# Minibinder design against an aminoacyl-tRNA synthetase anticodon-binding domain protein

The target is a Burkholderiaceae protein containing a class I aminoacyl-tRNA synthetase anticodon-binding domain.

Target sequence: MTTMKITTADHEAAFVQSALDSLHRDHKLAEAIALTFGKCESAADVIDLIFPLITKKRRVDYVLMYSIVSNPRTLLQFLRAADSRLSQAVAWAPASVDASLRAAAAAADLGWDRAQRVLKCCVLFSDSPLEIVASIAFLGRHETASRLRSAAHNVELSHLVN

Starting binder sequence: SQEELKKILKAIKEGSEKYPNDPEKFHEYVKKKVEEISKDGKISPKKVLAIASLLYAVYNGLDPDEVLEELKELLKKS

Computed backbone of the complex, before any changes:
């Protein structure tokens, strides 16, 4: 089981959850903080990792995204399939999100590793060390759709214009 | 430290006021200020909580001064 590092972080996450419960906070913040445990070495790391989870959409890293999948048709197929399958998900939970995104990757003939990195570029605006499925589950249906559709639109425009 | 958290909150508030419609500039401003304020090496999980909570509060229109006071008390208890 890979929970030993998470177990130390789980102890601190339980402290965080207790603190947030006393502040009458939405559990979504506790999940965001838990996603960053073990991935931060400095306060600046916290800012970098948390910011895309709680702020409005920023610029997608298209240079990185195209370096992962150079064919814009494949990118569009994947992003459109991801949007479509996620919009049909009955429950917005990690298992459902994971299944939808894996199916979208398969439909676009895109390996899961590369699909995850493309999603990070669109949703987290970088090749973030955060787990993408958990991050998408945290962001929610509407924000995720907004980020995916914006990225797909810009890929489409770039492909058509040049 | 509690003074460090107060300075971080002030920086987040300043960034939100300075860049209310530019999340990238807000991000860069806060990151730069936090680097200056928190020069220490490895960050603790408690500091992760504090910084994330303050950032969340300011960005989402919660009362960040109330959040800061709660964090001060929790951090005292270790």
């Amino acid at each position: 089981m890979t929970t030993m590092k998470i177990t130390t972080a789980d102890h601190e996450a339980a402290f965080v959850q207790s603190a947030l419960d006393s502040l009458h906070r939405d559990h979504k913040l506790a999940e965001a903080i838990a996603l960053t445990f073990g991935k931060c070495e400095s306060a600046a790391d916290v800012i970098d990792l948390i910011f895309p989870l709680i702020t409005k959409k920023r610029r997608v890293d298209y240079v990185l995204m195209y370096s992962i999948v150079s064919n814009p048709r494949t990118l569009l197929q994947f992003l459109r399939a991801a949007d479509s399958r996620l919009s049909q998900a009955v429950a917005w939970a990690p298992a459902s999100v994971d299944a939808s995104l894996r199916a979208a990757a398969a439909a676009a003939d895109l390996g899961w590793d590369r699909a995850q990195r493309v999603l990070k570029c669109c949703v987290l605006f970088s090749d973030s060390p955060l787990e993408i499925v958990a991050s998408i589950a945290f962001l929610g249906r509407h924000e995720t759709a907004s980020r995916l559709r914006s990225a797909a639109h810009n890929v489409e425009l770039s492909h058509l214009v040049n | 430290s509690q003074e460090e958290l107060k300075k971080i909150l002030k920086a987040i508030k300043e960034g939100s006021e300075k860049y209310p419609n530019d999340p990238e500039k807000f991000h860069e401003y806060v990151k730069k200020k936090v680097e200056e304020i928190s020069k220490d090496g490895k960050i603790s999980p408690k500091k992760v909580l504090a910084i994330a909570s303050l950032l969340y509060a300011v960005y989402n229109g919660l009362d960040p001064d109330e959040v800061l006071e709660e964090l001060k008390e929790l951090l005292k208890k270790s």

All structures and binding outcomes described here are computed predictions, not measurements.

## His27→Lys and Leu55→Ile

The starting binder is the first reference. Its His27, in helix 2, hydrogen-bonds to target Asp48 and Arg58 and rests against Phe51. Binder Leu55, in helix 3, touches target Phe51 and Ile54.

With both replaced, the design ranks lower. Lys27 forms a salt bridge with target Asp48 but loses the bond to Arg58, and Ile55 no longer reaches Phe51. Either loss could be responsible.

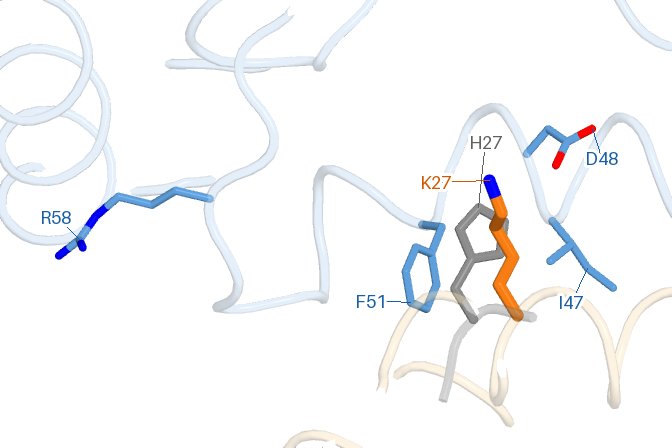
His27→Lys beside target Asp48, Phe51 and Arg58, with the old side chain gray, the new one orange and the target blue. Each close-up shows one of several predicted models, with close polar atoms joined by dashes; the text goes by what most predictions agree on, which may be fewer bonds.

## Ile43→Lys

Binder Ile43, in a loop, lies along target Cys40 through Ala43 and makes a backbone hydrogen bond with Glu41.

Lysine here ranks far lower. It bonds to the backbone of target Phe37 and Cys40 but leaves Glu41 and Ala43, and both neighboring binder helices lose hydrophobic contacts. A branched, nonpolar side chain probably seats this loop better.

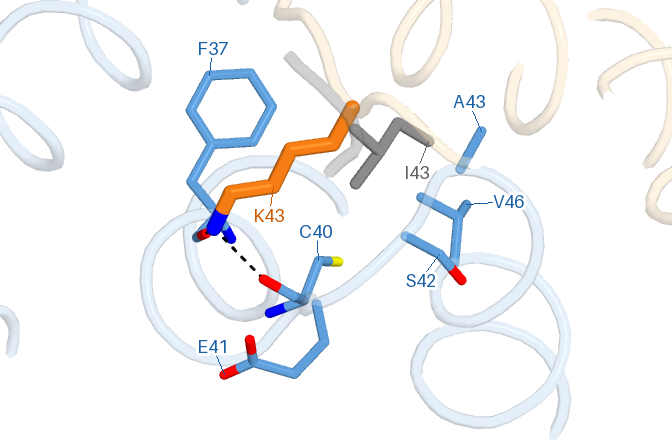
Ile43→Lys with target Phe37, Cys40, Glu41 and Ala43.

## Lys42→Phe and Leu49→Ser

Binder loop residue Lys42 only grazes target Glu41. Leu49, in helix 3, sits at the fringe of target Val16, Ala19 and Ile33.

The ranking is essentially unchanged, and the reference stays. Phe42 finds no stable partner, Ser49 touches target Leu20, and binder Ser53 gains a hydrogen bond to target His24. The original side chains may have contributed little.

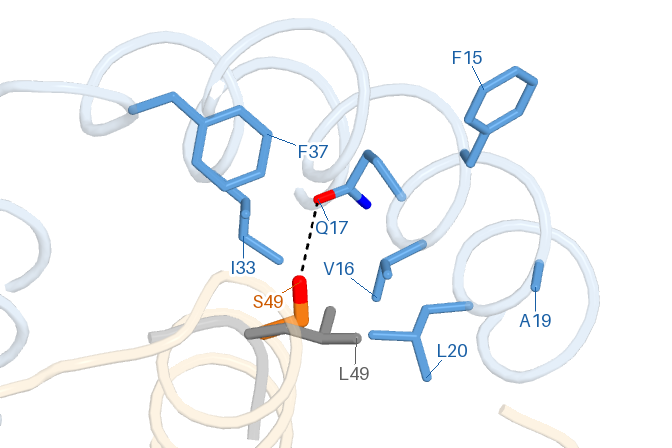
Leu49→Ser near target Val16, Ala19, Leu20 and Ile33.

## Leu62→Glu

Binder Leu62, in the loop after helix 3, has no consistent contact with the target.

This design ranks higher and becomes the reference. Glu62 forms a salt bridge with target Arg25. The likely benefit is that an idle hydrophobic side chain gives way to a complementary charge.

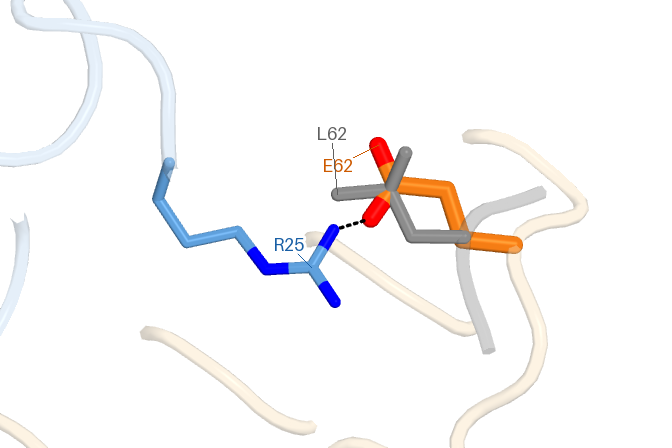
Leu62→Glu and target Arg25.

## Gly41→Thr and Leu49→Met

Binder Gly41 is a loop residue with no lasting target contact, while Leu49 touches target Leu20 in the current reference.

The pair ranks far lower, and the binder cannot be placed reliably. Threonine may strain a loop that needs glycine's flexibility, or methionine may crowd the interface, but no contacts are available to decide.

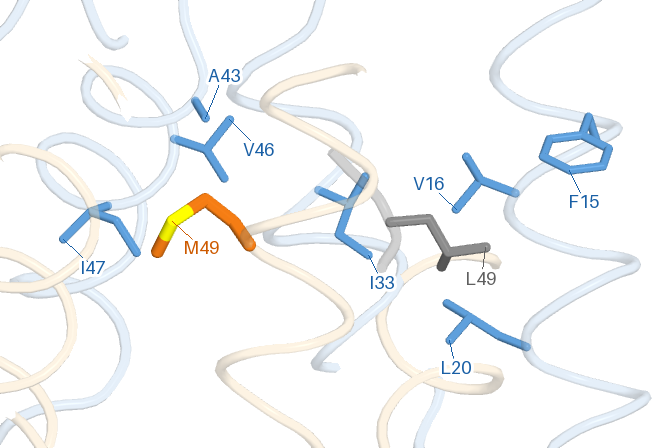
Leu49→Met, laid onto the reference pose, near target Phe15, Val16, Leu20 and Ile33.

## Ile51→Trp

Binder Ile51, in helix 3, fits against target Ala43, Val46 and Ile47.

Tryptophan ranks far lower. It retains target Ala43 and Val46 but loses Ile47, and the binder shifts, giving up contacts with Cys40, Glu41 and Ile50. The indole ring is probably too large for this site.

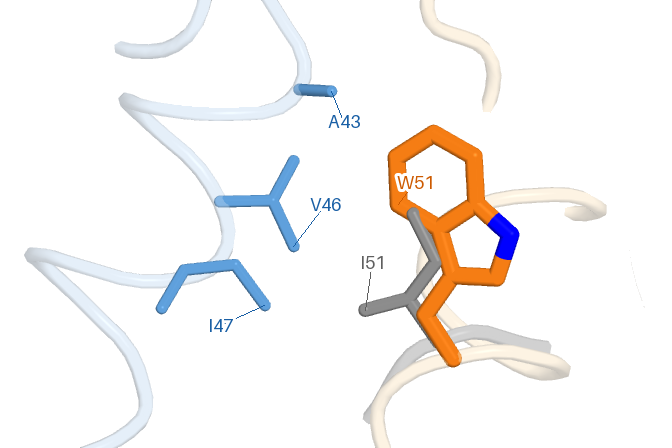
Ile51→Trp against target Ala43, Val46 and Ile47.

## Glu24→Asn and Glu35→Lys

Both positions are in binder helix 2. Glu24 touches target Arg58 and Arg59 and hydrogen-bonds to the Arg59 backbone, while Glu35 contacts target Ala44.

Together the replacements rank higher, and both join Glu62 in the new reference. Asn24 hydrogen-bonds to target Arg58, and Lys35 just brushes Ala44. Binder Tyr56 and Tyr59 gain contacts with target Asp26 and Phe51, respectively. Removing a negative charge near the target's acidic Glu41 and Asp48 might help, but neither replacement can be credited alone.

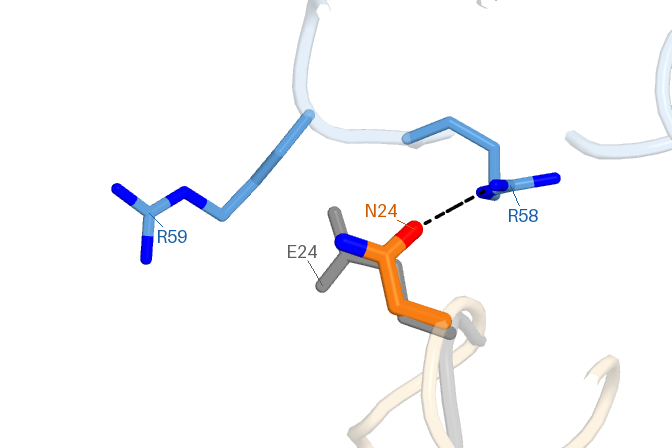
Glu24→Asn beside target Arg58 and Arg59.

## Asn24→Glu and Leu74→Ala

Binder Asn24 bonds to target Arg58. Leu74, in helix 4, covers target Ala19 and Leu23.

The design ranks lower. Glu24 returns to the backbone of target Arg59, and Ala74 keeps Leu23 but falls short of Ala19. Reduced hydrophobic coverage is a plausible cause, although the two effects are mixed.

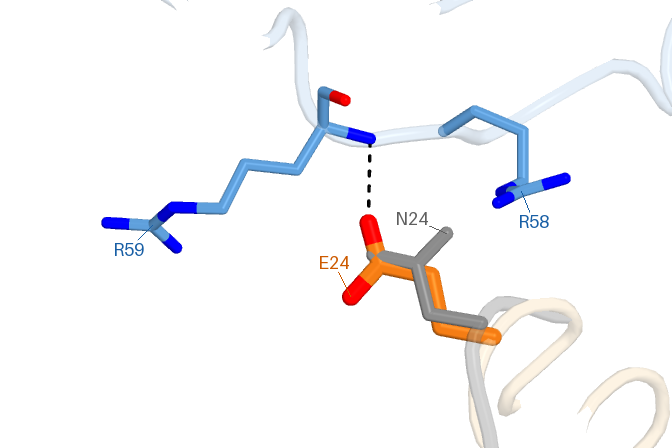
Asn24→Glu beside target Arg58 and Arg59.

## Lys35→Gln and Glu62→Lys

Binder Lys35 makes marginal contact with target Ala44, and Glu62 pairs with target Arg25.

This combination ranks lower. Gln35 settles against target Ala44, but Lys62 has no stable partner. Losing the salt bridge and placing a positive charge near an arginine is the likelier explanation, given the earlier result for Glu62 alone.

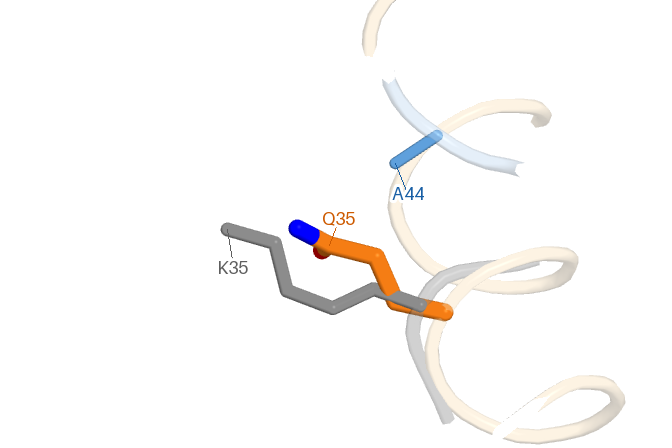
Lys35→Gln next to target Ala44.

## Ser53→Asp

Binder Ser53, in helix 3, lightly touches target Leu20 and Leu29.

With aspartate, the design ranks far lower and has no dependable predicted pose. A carboxylate among these leucines would probably shed water without finding a partner, a cost that is much smaller for serine.

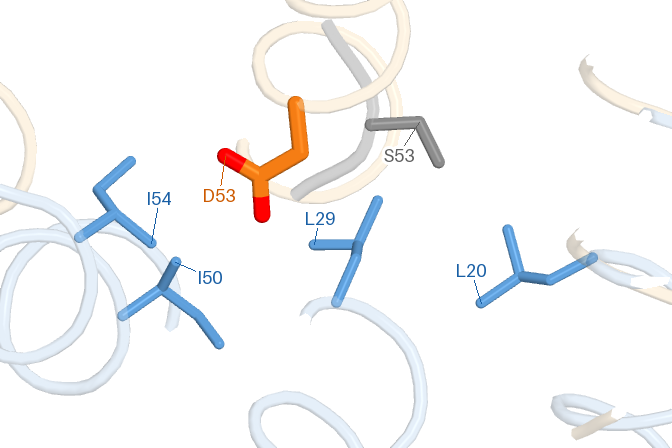
Ser53→Asp, laid onto the reference pose, near target Leu20, Leu29, Ile50 and Ile54.

## Asn24→Ile and His27→Lys

Binder Asn24 and His27 both hydrogen-bond to target Arg58, and His27 also engages Asp48 and Phe51.

The result ranks lower. Ile24 lies against target Arg59 and Phe125, and Lys27 pairs with Asp48, but neither bonds to Arg58. Binder Glu28 also comes close to the like-charged target Asp48. Both designs carrying Lys27 rank lower, suggesting that histidine's bridging role matters, though neither isolates it.

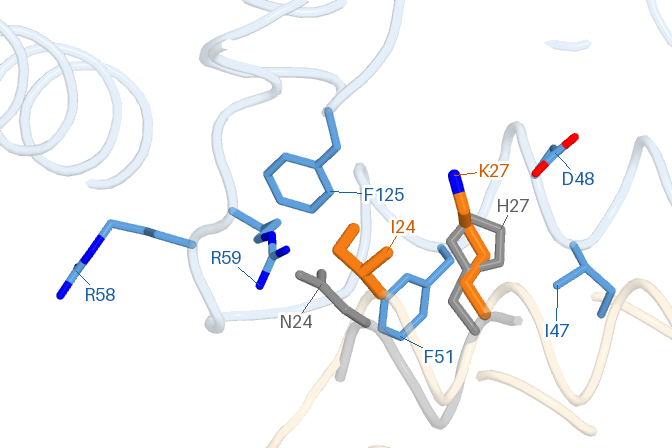
Asn24→Ile and His27→Lys with target Asp48, Phe51, Arg58, Arg59 and Phe125.

## Ile12→Leu and Pro45→Ile

Binder Ile12, in helix 1, makes no regular target contact. Pro45, at the start of helix 3, touches target Glu12.

The design ranks higher, and both replacements pass into the reference. Leu12 remains off the interface, whereas Ile45 extends across target Glu12, Phe15, Val16 and Phe37. Filling this largely hydrophobic patch is the probable gain, though Leu12 could also act through the binder's fold.

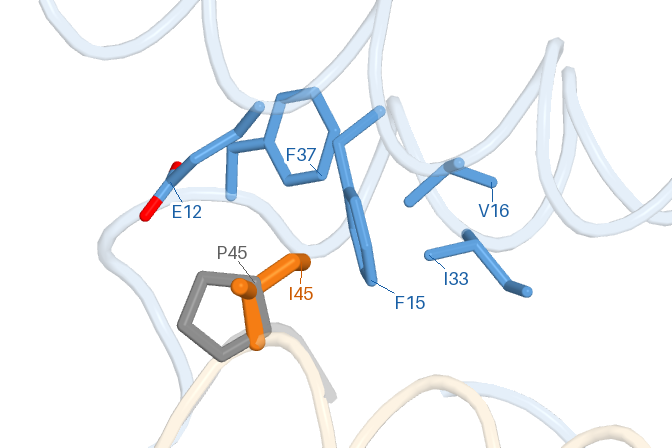
Pro45→Ile among target Glu12, Phe15, Val16 and Phe37.

## Asn24→Glu

Binder Asn24, still hydrogen-bonded to target Arg58, is now replaced alone.

The design ranks about level with the reference, which is retained. Glu24 touches target Arg58 and bonds to the Arg59 backbone, so either polar residue seems to serve. This points to Lys35 in the earlier gain and to Ala74 in the earlier loss, although those backgrounds differ.

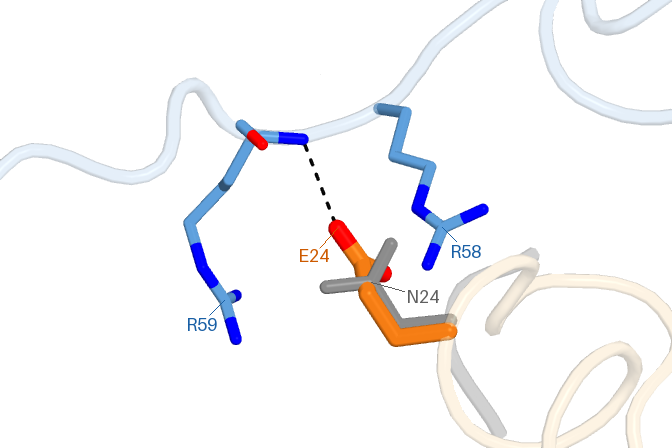
Asn24→Glu with target Arg58 and Arg59.

## Pro64→Ala

Binder Pro64 begins helix 4 and has no persistent contact with the target.

Alanine ranks far lower, leaving the binder's placement uncertain. Interface contacts do not explain this. Proline may hold the turn that positions helix 4 and the nearby Glu62.

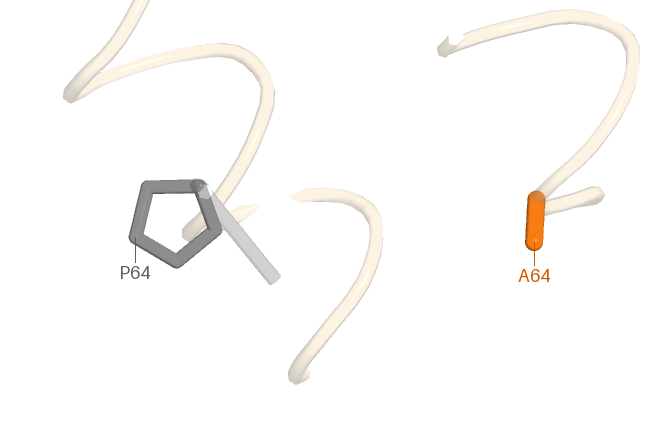
Pro64→Ala, laid onto the reference pose, with no target residue close enough to draw.

## Tyr59→Phe and Glu62→Lys

Binder Tyr59, in helix 3, rests on target Phe51, Ile54 and Thr55 and hydrogen-bonds to Thr55. Glu62 pairs with target Arg25.

This design ranks far lower, and no trustworthy pose emerges. Phenylalanine lacks tyrosine's hydroxyl, and lysine reverses the charge facing the arginine. The drop exceeds that of the earlier Lys62 design, hinting that the hydroxyl also matters.

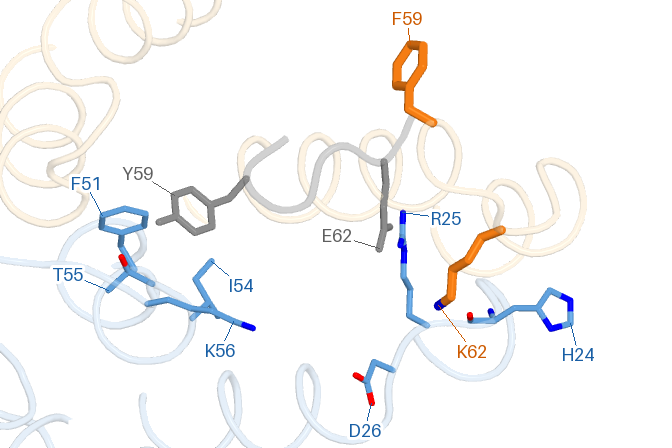
Tyr59→Phe and Glu62→Lys, laid onto the reference pose, near target Arg25, Phe51, Ile54 and Thr55.

## Tyr56→His

Binder Tyr56, in helix 3, leans on target Leu29 and Ile54.

Histidine ranks much the same, so the reference keeps tyrosine. His56 holds on to target Leu29, loses Ile54 and adds a hydrogen bond to Arg25. The new polar contact may offset the lost packing.

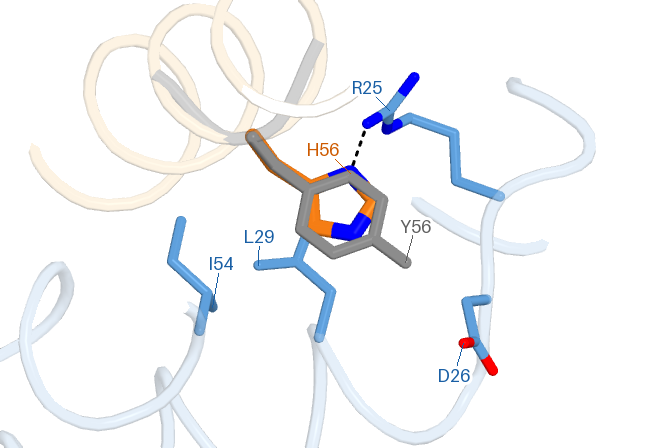
Tyr56→His with target Arg25, Leu29 and Ile54.

## Ile45→Tyr and Leu55→Tyr

Binder Ile45 covers target Glu12, Phe15, Val16 and Phe37, while Leu55 nestles against target Ile47, Ile50, Phe51 and Ile54.

The tyrosine pair ranks far lower. Tyr55 keeps the same neighbors, but Tyr45 loses target Val16. Binder Pro23 and Asn24 separate from target Arg58, although Glu28 gains a salt bridge with Arg59. One or both rings may be too bulky to let the helices settle.

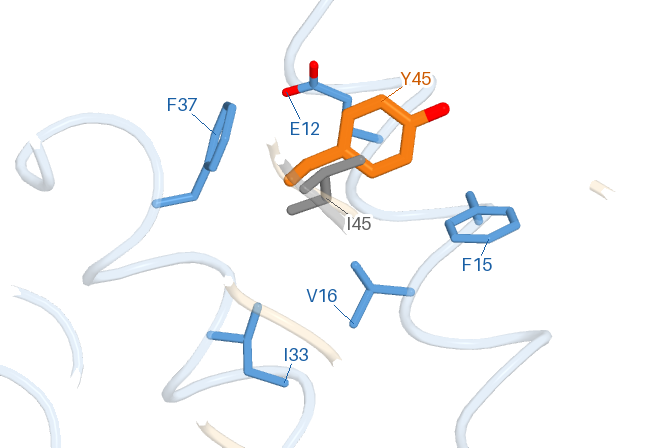
Ile45→Tyr among target Glu12, Phe15, Val16 and Phe37.

## What the target wants from a binder

The best design carries Ile12→Leu, Glu24→Asn, Glu35→Lys, Pro45→Ile and Leu62→Glu. It ranks far higher than the start, and its interface is predicted with confidence.

Final binder sequence: SQEELKKILKALKEGSEKYPNDPNKFHEYVKKKVKEISKDGKISIKKVLAIASLLYAVYNGEDPDEVLEELKELLKKS

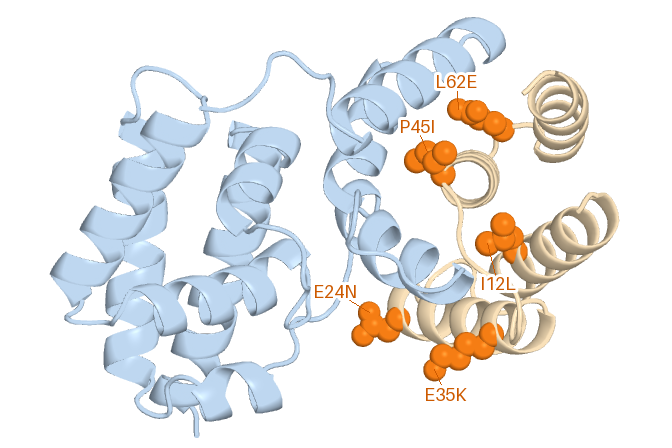
The final complex, with the target pale blue, the binder pale orange and side chains that differ from the start as orange spheres.

The predictions favor medium-sized aliphatic side chains at the heart of the interface. Binder Ile43 follows the target's Cys40 loop, Ile45 covers the patch around Phe15 and Phe37, Ile51 meets Ala43 and Val46, and Leu55 lies against Ile47, Ile50, Phe51 and Ile54. Binder Leu74 extends this coverage to target Ala19 and Leu23.

Around that core, they favor specific polar partners. The clearest is binder Glu62 opposite target Arg25. Evidence from paired replacements also supports binder His27 between target Asp48 and Arg58, Tyr59 at target Thr55, and lysine at binder position 35. Binder position 24 accepts asparagine or glutamate, and position 56 accepts tyrosine or histidine.

The predictions disfavor lysine at binder positions 43 and 62, aspartate at 53, tryptophan at 51, and tyrosines at 45 and 55 together. They also favor keeping binder Pro64, and possibly Gly41, which appear to shape the binder without touching the target.